Reshaping an antibody Fv against Ras guanine nucleotide exchange factor Q

An arginine on a helix, with a tryptophan next to it and a tyrosine one turn along, marks this site on the N-terminal Ras-GEF domain of Dictyostelium discoideum Ras guanine nucleotide exchange factor Q. All structures and outcomes here come from computation, with nothing measured at the bench.

Target: DKDEVIAGERDKIIGLFTDISKVTGTQFLEEFLFTYHYYMTSVDLLENLKGRFNNPLMDQAAQSISILEENHDKVKIEQLSTHIRLRVINVIKKWIENHGYAFATDINLYQMLVDFIDGDVMSFSQRWGQYLKKAINDSG

Starting Fv: VH: QITLKESGPTLVKPTQTLTLTCTVSGFSLTKYDVHWIRQPPGKALEWLGVIESKDLKAYNAAFMSRLTITKDNSKNQVVLTMNNMDPVDTATYYCAREDPKSFSLDYWGQGTLVTVSS VL: DIQMTQSPSSLSASVGDRVTITCKASQDISKRLAWYQQKPGKAPKLLIYDASTRYTGVPDRFSGSGYGTDFTFTISSLQPEDIATYFCQQYDIGEWTFGQGTKLEIK

Modelled complex:
């Protein structure tokens, strides 16, 4: 199914920017945010980012997680999860700040973003929820 | 009226574990994030980590393997634990409050100098 | 990690002089930059946040400007009590980092 193959590639691309084991420059993220509409809708992008945020270890190599669990290192597992969530927040921040026309021209997408920030992000961390709200407000 | 005060040992031997306590007053640890920062003599400030009001923790990667930050909201205490101390860890250690509106460290403790030597 | 390069490392000026200190970030941090004053033997004090907003109680001779990677801190008319080391600090996503500091002395 062509739609399933396309969806698989989108998950892989988002994994590149949110995976702790991958080093990706800020320029590559900016280029993706400029061109993502060739691969997916803005709603698709936001839903994939929300999914990664709420299940940060889902796309990490099971081997990496198994090694940490084998070593009984709960602190490192929590730090990995947090790091991935922060990378998702960084993608959203860059989207808001440098590519915010998507939110300015699509009220439904904008409302989906606000709901995510006020819900999932604020429940995770008041600091990071307020951080993204400030990014929206500063972007006008 | 807002204060933070660091307490703990001022002399630690190499390989020992450092434990510092930050006692806060005039604000609630359930509403404000607290950071640990250190400053080696005559050198720049180094961010060590943060414990957020909702208990989320983040650490400087250079120290993550030997650093733990915990807190007790009812005792108004934030605790830094740093394992395997080395003479290069000699520094003044500060705790500081983050203002959630400015994302900046608006109140700092006086700091405590910790010397690591044999 | 975002590196903060601060210049100059030290500066001598006379009372009444305009003093300018710069800070350069290794990547775009928007306006997420703070300036601190640290007097010898004391903890730092917050002066400026969001690149240009003065913290409460900070005299208006202290100001900041900049966006992205290039930031400037200015003391419009140096006073004797302004002898200190000044640090910039970024608070973008990830680990917080400080500049190396600028030691300011009175001639």
């Amino acid at each position: 199914d062509k739609d399933e193959v396309i969806a698989g590639e989108r998950d892989k691309i988002i994994g590149l920017f949110t995976d702790i084991s991958k080093v990706t420059g800020t320029q590559f993220l900016e280029e993706f945010l400029f061109t993502y509409h060739y691969y997916m809708t803005s709603v698709d992008l936001l839903e994939n980012l929300k999914g990664r945020f709420n299940n940060p270890l889902m796309d990490q190599a099971a081997q990496s997680i198994s090694i940490l669990e084998e070593n009984h290192d709960k602190v490192k597992i929590e730090q990995l999860s947090t790091h991935i969530r922060l990378r998702v927040i960084n993608v959203i921040k860059k989207w808001i700040e440098n590519h915010g026309y998507a939110f300015a021209t699509d009220i439904n997408l904008y409302q989906m973003l606000v709901d995510f920030i006020d819900g999932d992000v604020m429940s995770f961390s008041q600091r990071w929820g307020q951080y993204l709200k400030k990014a929206i407000n500063d972007s006008g | 009226q807002i204060t933070l005060k660091e307490s703990g040992p001022t002399l630690v031997k190499p390989t020992q574990t450092l434990t510092l306590t930050c006692t806060v007053s005039g604000f609630s640890l359930t509403k404000y994030d607290v950071h640990w920062i250190r400053q080696p003599p005559g050198k720049a400030l180094e961010w060590l980590g943060v414990i957020e009001s909702k208990d989320l923790k983040a650490y400087n990667a250079a120290f993550m393997s030997r650093l733990t930050i915990t807190k007790d909201n009812s005792k108004n205490q934030v605790v830094l634990t740093m394992n395997n101390m080395d003479p290069v860890d000699t520094a003044t250690y500060y705790c500081a409050r983050e203002d959630p509106k400015s994302f900046s460290l608006d109140y700092w403790g006086q700091g405590t100098l910790v010397t690591v030597s044999s | 990690d975002i590196q903060m390069t601060q210049s100059p490392s030290s500066l001598s000026a006379s009372v009444g002089d305009r003093v300018t200190i710069t800070c350069k970030a290794s990547q775009d941090i928007s306006k997420r930059l703070a300036w601190y004053q640290q007097k010898p033997g004391k903890a730092p004090k917050l002066l400026i946040y969001d690149a240009s907003t003065r913290y409460t109680g900070v005299p208006d001779r202290f100001s900041g400007s900049g966006y992205g990677t290039d930031f400037t801190f200015t003391i419009s008319s140096l006073q004797p009590e302004d002898i200190a080391t000044y640090f910039c600090q970024q608070y973008d996503i990830g680990e917080w980092t400080f500049g190396q500091g600028t030691k300011l002395e009175i001639k």

Numbering runs sequentially along each chain. Binder residues are labelled VH or VL, and unlabelled ones are the target's. The arginine is R127. Each step starts from the baseline, the best design so far.

We begin with VH E98D/F103Y. The glutamate packs against R127 and salt-bridges it, and the phenylalanine lies across R127, Q130, Y131 and K134. The modelled interface holds level, so neither swap is kept. The aspartate preserves the bridge and the tyrosine hydrogen-bonds to the Q130 backbone, but both lose packing on R127, perhaps an even trade.

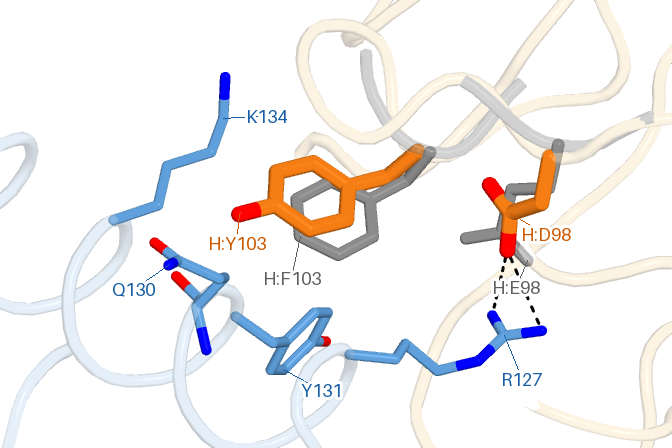
VH E98D/F103Y, with old side chains gray, new ones orange, and target R127, Q130, Y131 and K134 blue. The close-ups each come from a single predicted structure, whose polar contacts are dashed; only those that persist from model to model count as bonds in the text.

VH E98W replaces that same partner of R127 with an indole. The modelled interface improves slightly, making this the baseline. The tryptophan rests on Q126 and R127, and the added packing apparently offsets its lack of charge.

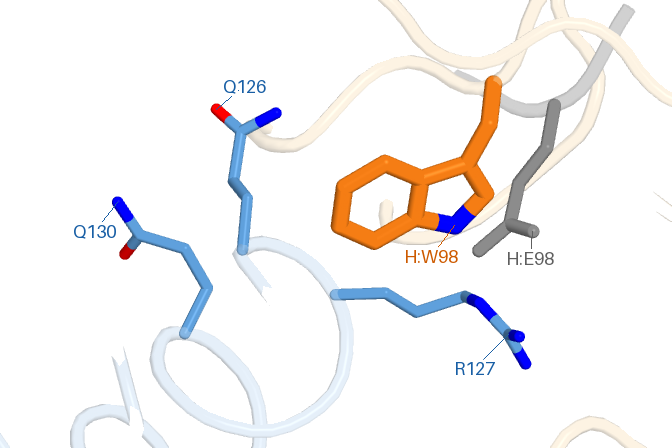
VH E98W beside Q126, R127 and Q130.

VL D92Y changes an aspartate that pairs with K93 and hydrogen-bonds to Y131. The modelled interface hardly changes, and the baseline stays. The tyrosine reaches E97 while its backbone bonds to K93 and Y131, which may just repay the lost salt bridge.

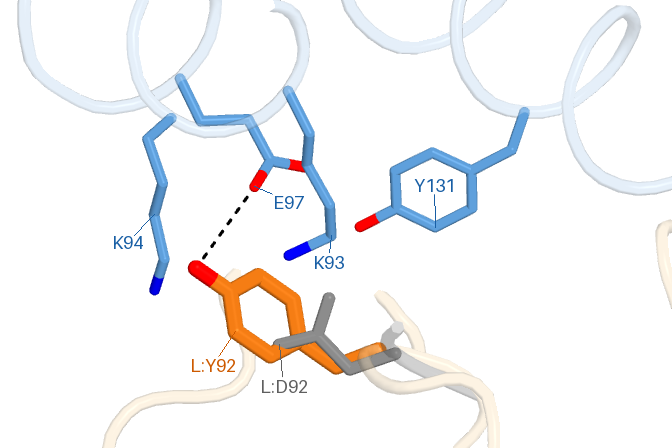
VL D92Y near K93, E97 and Y131, with the old binder overlaid on the new pose.

Next, VL D92Y comes with VH K54N, at a lysine that only grazes M122 and S123. The modelled interface deteriorates. The tyrosine again finds E97, and the asparagine bonds to the backbone of S123 and F124. Since the tyrosine alone is neutral, the asparagine is the likely cost, though its contacts don't show why.

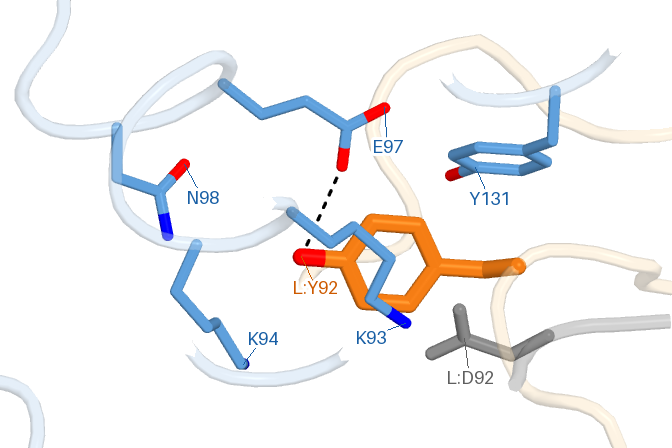
VL D92Y among K93, K94, E97, N98 and Y131.

VH V50W and VL S30K enlarge residues that just brush R127 and E97, respectively. Together they make the modelled interface deteriorate. The lysine reaches E97 and N98, but the tryptophan gains no hold on R127, and VH H35 and VH E52 lose interactions with that arginine, possibly through crowding.

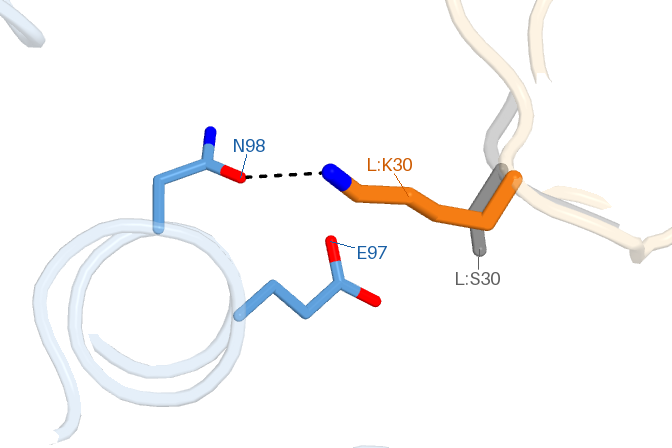
VL S30K beside E97 and N98.

VH W98D with VL G94A replaces the indole lying on Q126 and R127, along with a glycine that skims R127 and W128. Here the modelled interface improves, and both swaps enter the baseline. The aspartate salt-bridges R127, the alanine meets L86, and VH Y59 engages Q79 and H83. Charge pairing and nonpolar packing could both contribute.

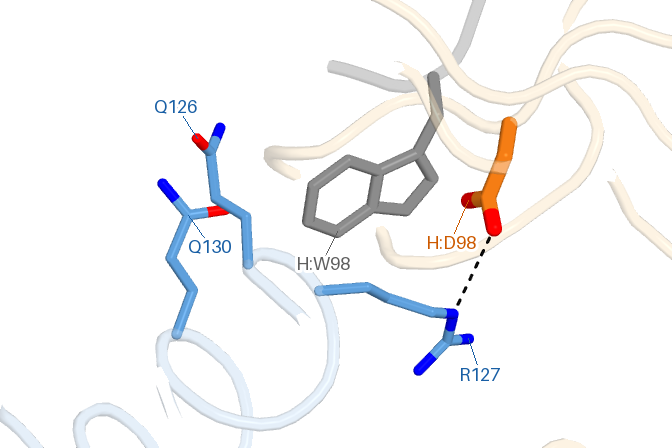
VH W98D near Q126, R127 and Q130.

The next step combines VH K54N/F103Y with VL D92Y/W96E. The lysine now rests on Q126, the phenylalanine spans R127 to K134, the aspartate bridges K93 and K94 close to the like-charged E97, and the tryptophan leans on R127. The modelled interface is about the same, and nothing is carried forward. The glutamate pairs with R127 and VL Y92 bonds to E97, but VH backbone bonds to Q79 and H83 disappear, perhaps cancelling the gains.

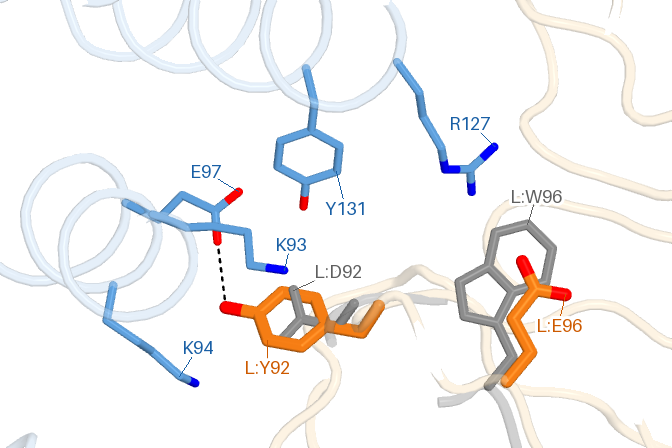
VL D92Y/W96E with K93, K94, E97, R127 and Y131.

In VH A58Q with VL Y91Q/I93Q/E95S, the outgoing alanine and tyrosine make only glancing contact, while the isoleucine sits against N90 and the glutamate against H83. The modelled interface deteriorates. VH Q58 picks up L86, but the packing on N90 and H83 fades and VH loosens at Q79, probably losing more than it gains.

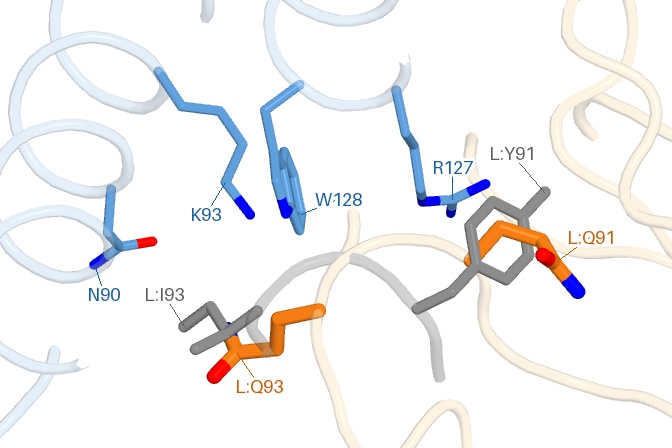
VL Y91Q/I93Q near N90, K93, R127 and W128.

VH F103Y with VL D92Y/A94Y/W96E revisits the phenylalanine along the R127 helix, the aspartate at K93 and K94 and the tryptophan on R127, and also changes the alanine on L86. The modelled interface improves, and this set becomes the baseline. VL Y94 covers L86, R127 and W128, VL E96 salt-bridges R127, and VH Y103 lies on R127 and Y131. VL Y92 packs along K93, K94 and Y131 and bonds to E97. Compared with the similar set that made no difference, this one adds VL Y94 and keeps VH K54, so either may matter.

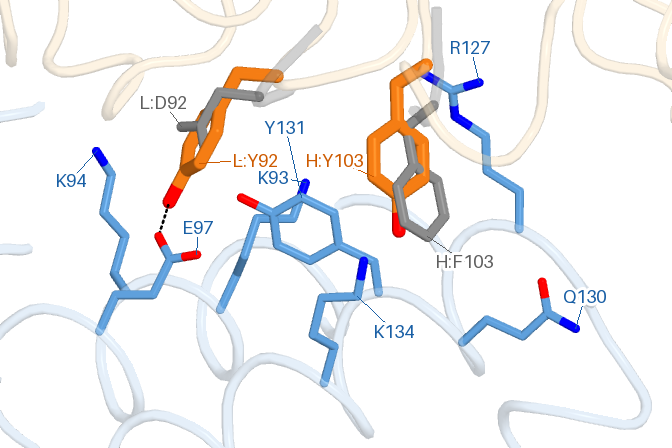
VL D92Y and VH F103Y with K93, K94, E97, R127 and Y131.

VL Y94Q takes away the ring covering L86, R127 and W128. This leaves the modelled interface essentially unchanged, and the tyrosine stays. Glutamine still packs against L86 and W128 and adds a hydrogen bond to the latter, suggesting that reach matters more than aromaticity.

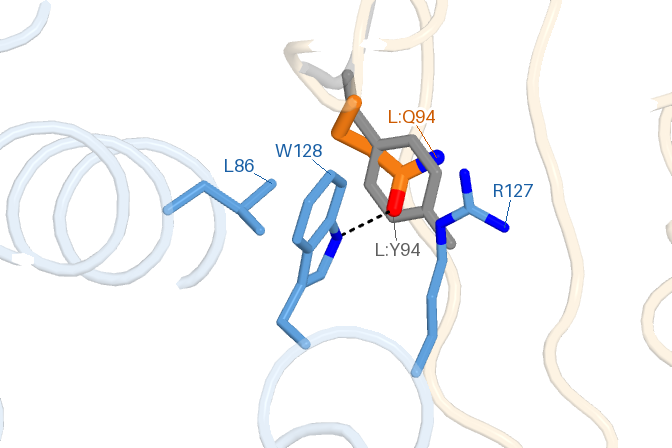
VL Y94Q beside L86, R127 and W128.

VH K54L puts a hydrophobic residue in place of the lysine on Q126. The modelled interface deteriorates sharply. The Fv can no longer be placed reliably, so there are no trustworthy contacts to explain the loss.

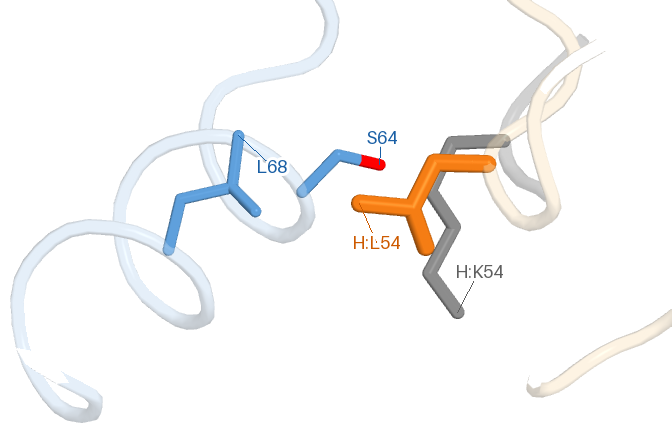
VH K54L with S64 and L68, the old binder overlaid on the new pose.

VH D98E/Y103F with VL Y92D/Y94Q alters an acid paired with R127 and the tyrosines that together cover L86, K93, K94, R127, W128 and Y131. A slight deterioration of the modelled interface follows. The VH residues both still engage R127, and the glutamine holds L86 and W128. VL D92 regains its bridges to the lysines, but it sits near E97 and VL D28 loses its bridge to K94, which may tip the balance.

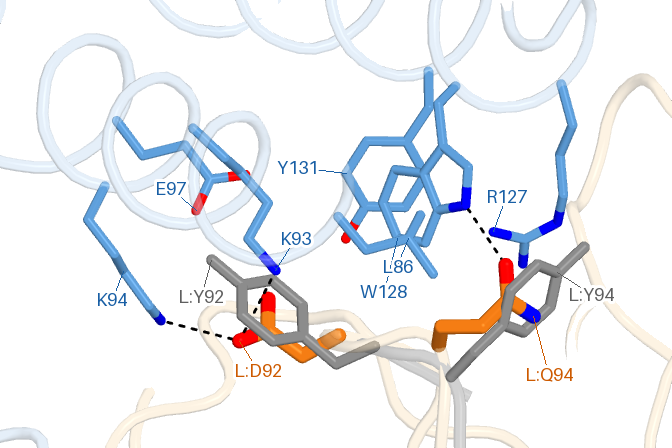
VL Y92D/Y94Q with L86, K93, K94, E97 and W128.

VL E96Q neutralizes the other acid paired with R127. The modelled interface deteriorates a little. Although similar in size, glutamine scarcely contacts the arginine, so the charge seems to be the useful part.

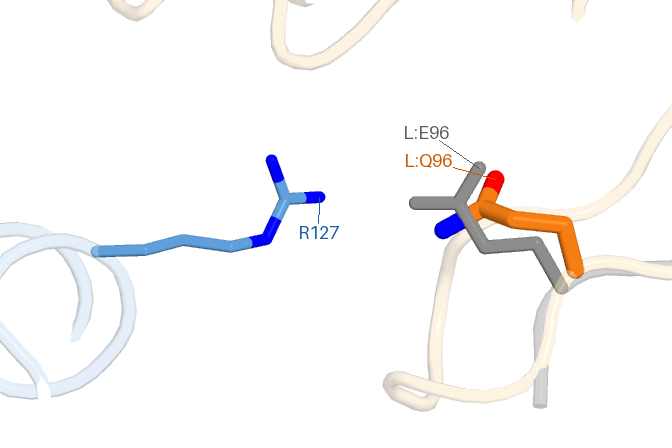
VL E96Q beside R127.

VH D98E with VL Y94G lengthens the aspartate at R127 and removes the side chain over L86, R127 and W128. The modelled interface deteriorates badly. The glutamate keeps the salt bridge, whereas glycine leaves L86 and W128 almost untouched, making that lost packing the likelier cause.

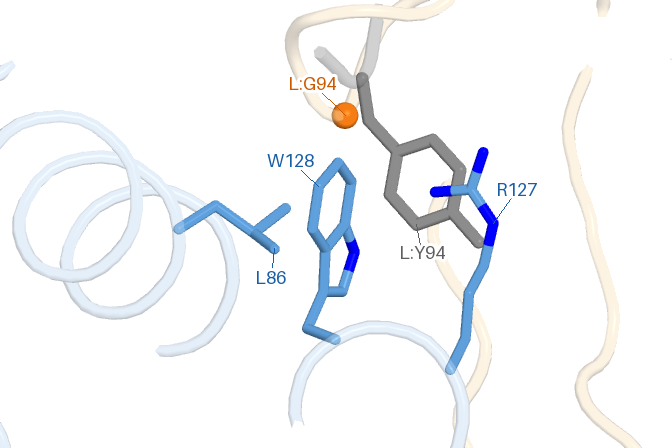
VL Y94G near L86, R127 and W128.

Then come VH E52D/K54S/Y103L and VL Q27V. The glutamate bonds to S125, the lysine touches Q126, the tyrosine covers R127 and Y131, and the glutamine meets T26. The deterioration in the modelled interface is large. The new VH residues still find those partners, but the valine lets go of T26, the pose shifts and backbone bonds to Q79 break. Shorter side chains may force the Fv to reseat, though no one swap can be blamed.

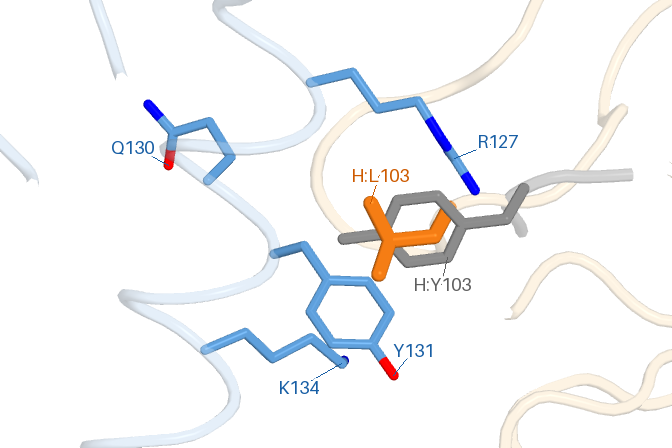
VH Y103L with R127, Q130, Y131 and K134.

VH D33Y/Y59L with VL Q27K/Y92Q changes an aspartate at the fringe of R127, the tyrosine at V75, Q79 and H83, the glutamine on T26, and the tyrosine at K93, K94, E97 and Y131. The modelled interface deteriorates steeply. No dependable pose emerges, possibly because several separate footholds are disturbed at once.

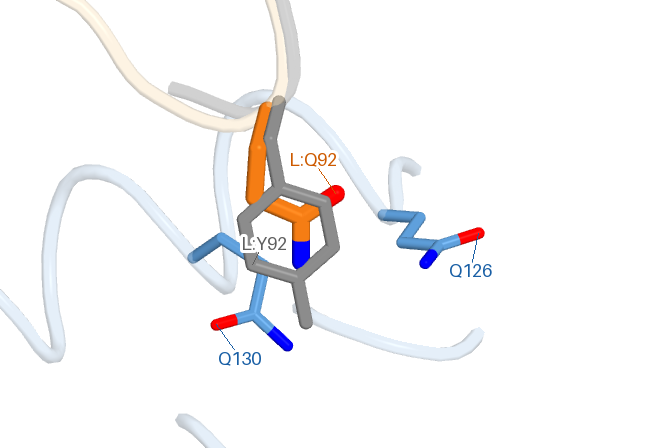
VL Y92Q with Q126 and Q130, the old binder overlaid on the new pose.

VH Y103F with VL I93T trims the tyrosine on R127 and Y131 and the isoleucine on N90. With this pair, the modelled interface deteriorates greatly. Phenylalanine keeps the ring's contacts, but threonine hardly reaches N90, and VH backbone bonds to Q79 are lost. Suspicion falls on the threonine, although it is not tested alone.

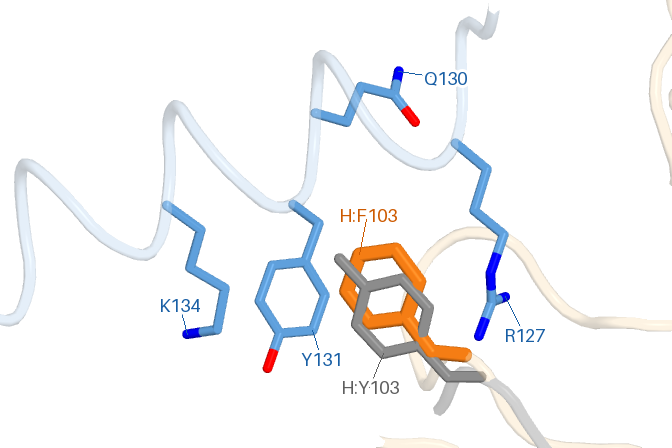
VH Y103F beside R127, Q130, Y131 and K134.

The best design carries VH E98D/F103Y and VL D92Y/G94Y/W96E relative to the start. Its modelled interface is far better than the original and is predicted with confidence.

Final Fv: VH: QITLKESGPTLVKPTQTLTLTCTVSGFSLTKYDVHWIRQPPGKALEWLGVIESKDLKAYNAAFMSRLTITKDNSKNQVVLTMNNMDPVDTATYYCARDDPKSYSLDYWGQGTLVTVSS VL: DIQMTQSPSSLSASVGDRVTITCKASQDISKRLAWYQQKPGKAPKLLIYDASTRYTGVPDRFSGSGYGTDFTFTISSLQPEDIATYFCQQYYIYEETFGQGTKLEIK

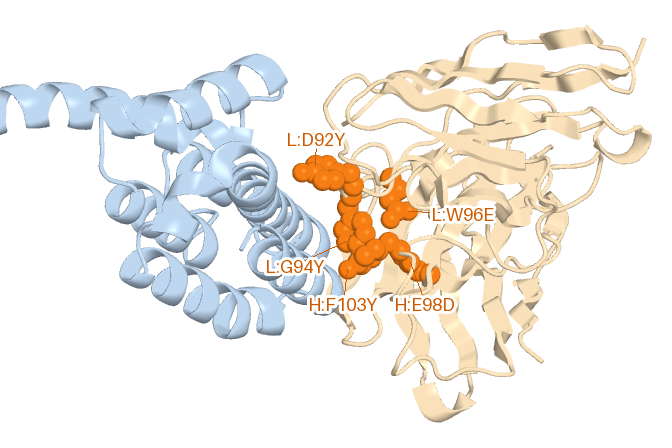
The whole final complex, with the target pale blue, the binder pale orange and side chains that differ from the start as orange spheres.

The predictions favor a binder that surrounds R127 with both charge and packing: acids at VH 98 and VL 96, and an aromatic ring at VH 103 that also meets Y131. At VL 94 they favor a side chain long enough to cover L86 and W128, with tyrosine and glutamine about equal. Tyrosine at VL 92 suits the mixed charges of K93, K94 and E97, though it brings no gain alone. The better models also keep VL I93 against N90, lysine at VH 54, and the backbone of VH 57 and VH 59 bonded to Q79. They argue against leucine at VH 54 and, mildly, glutamine at VL 96. Less directly, because these swaps come in groups, they discourage returning VL 94 to glycine, making VL 93 polar, or shortening several contact residues at once.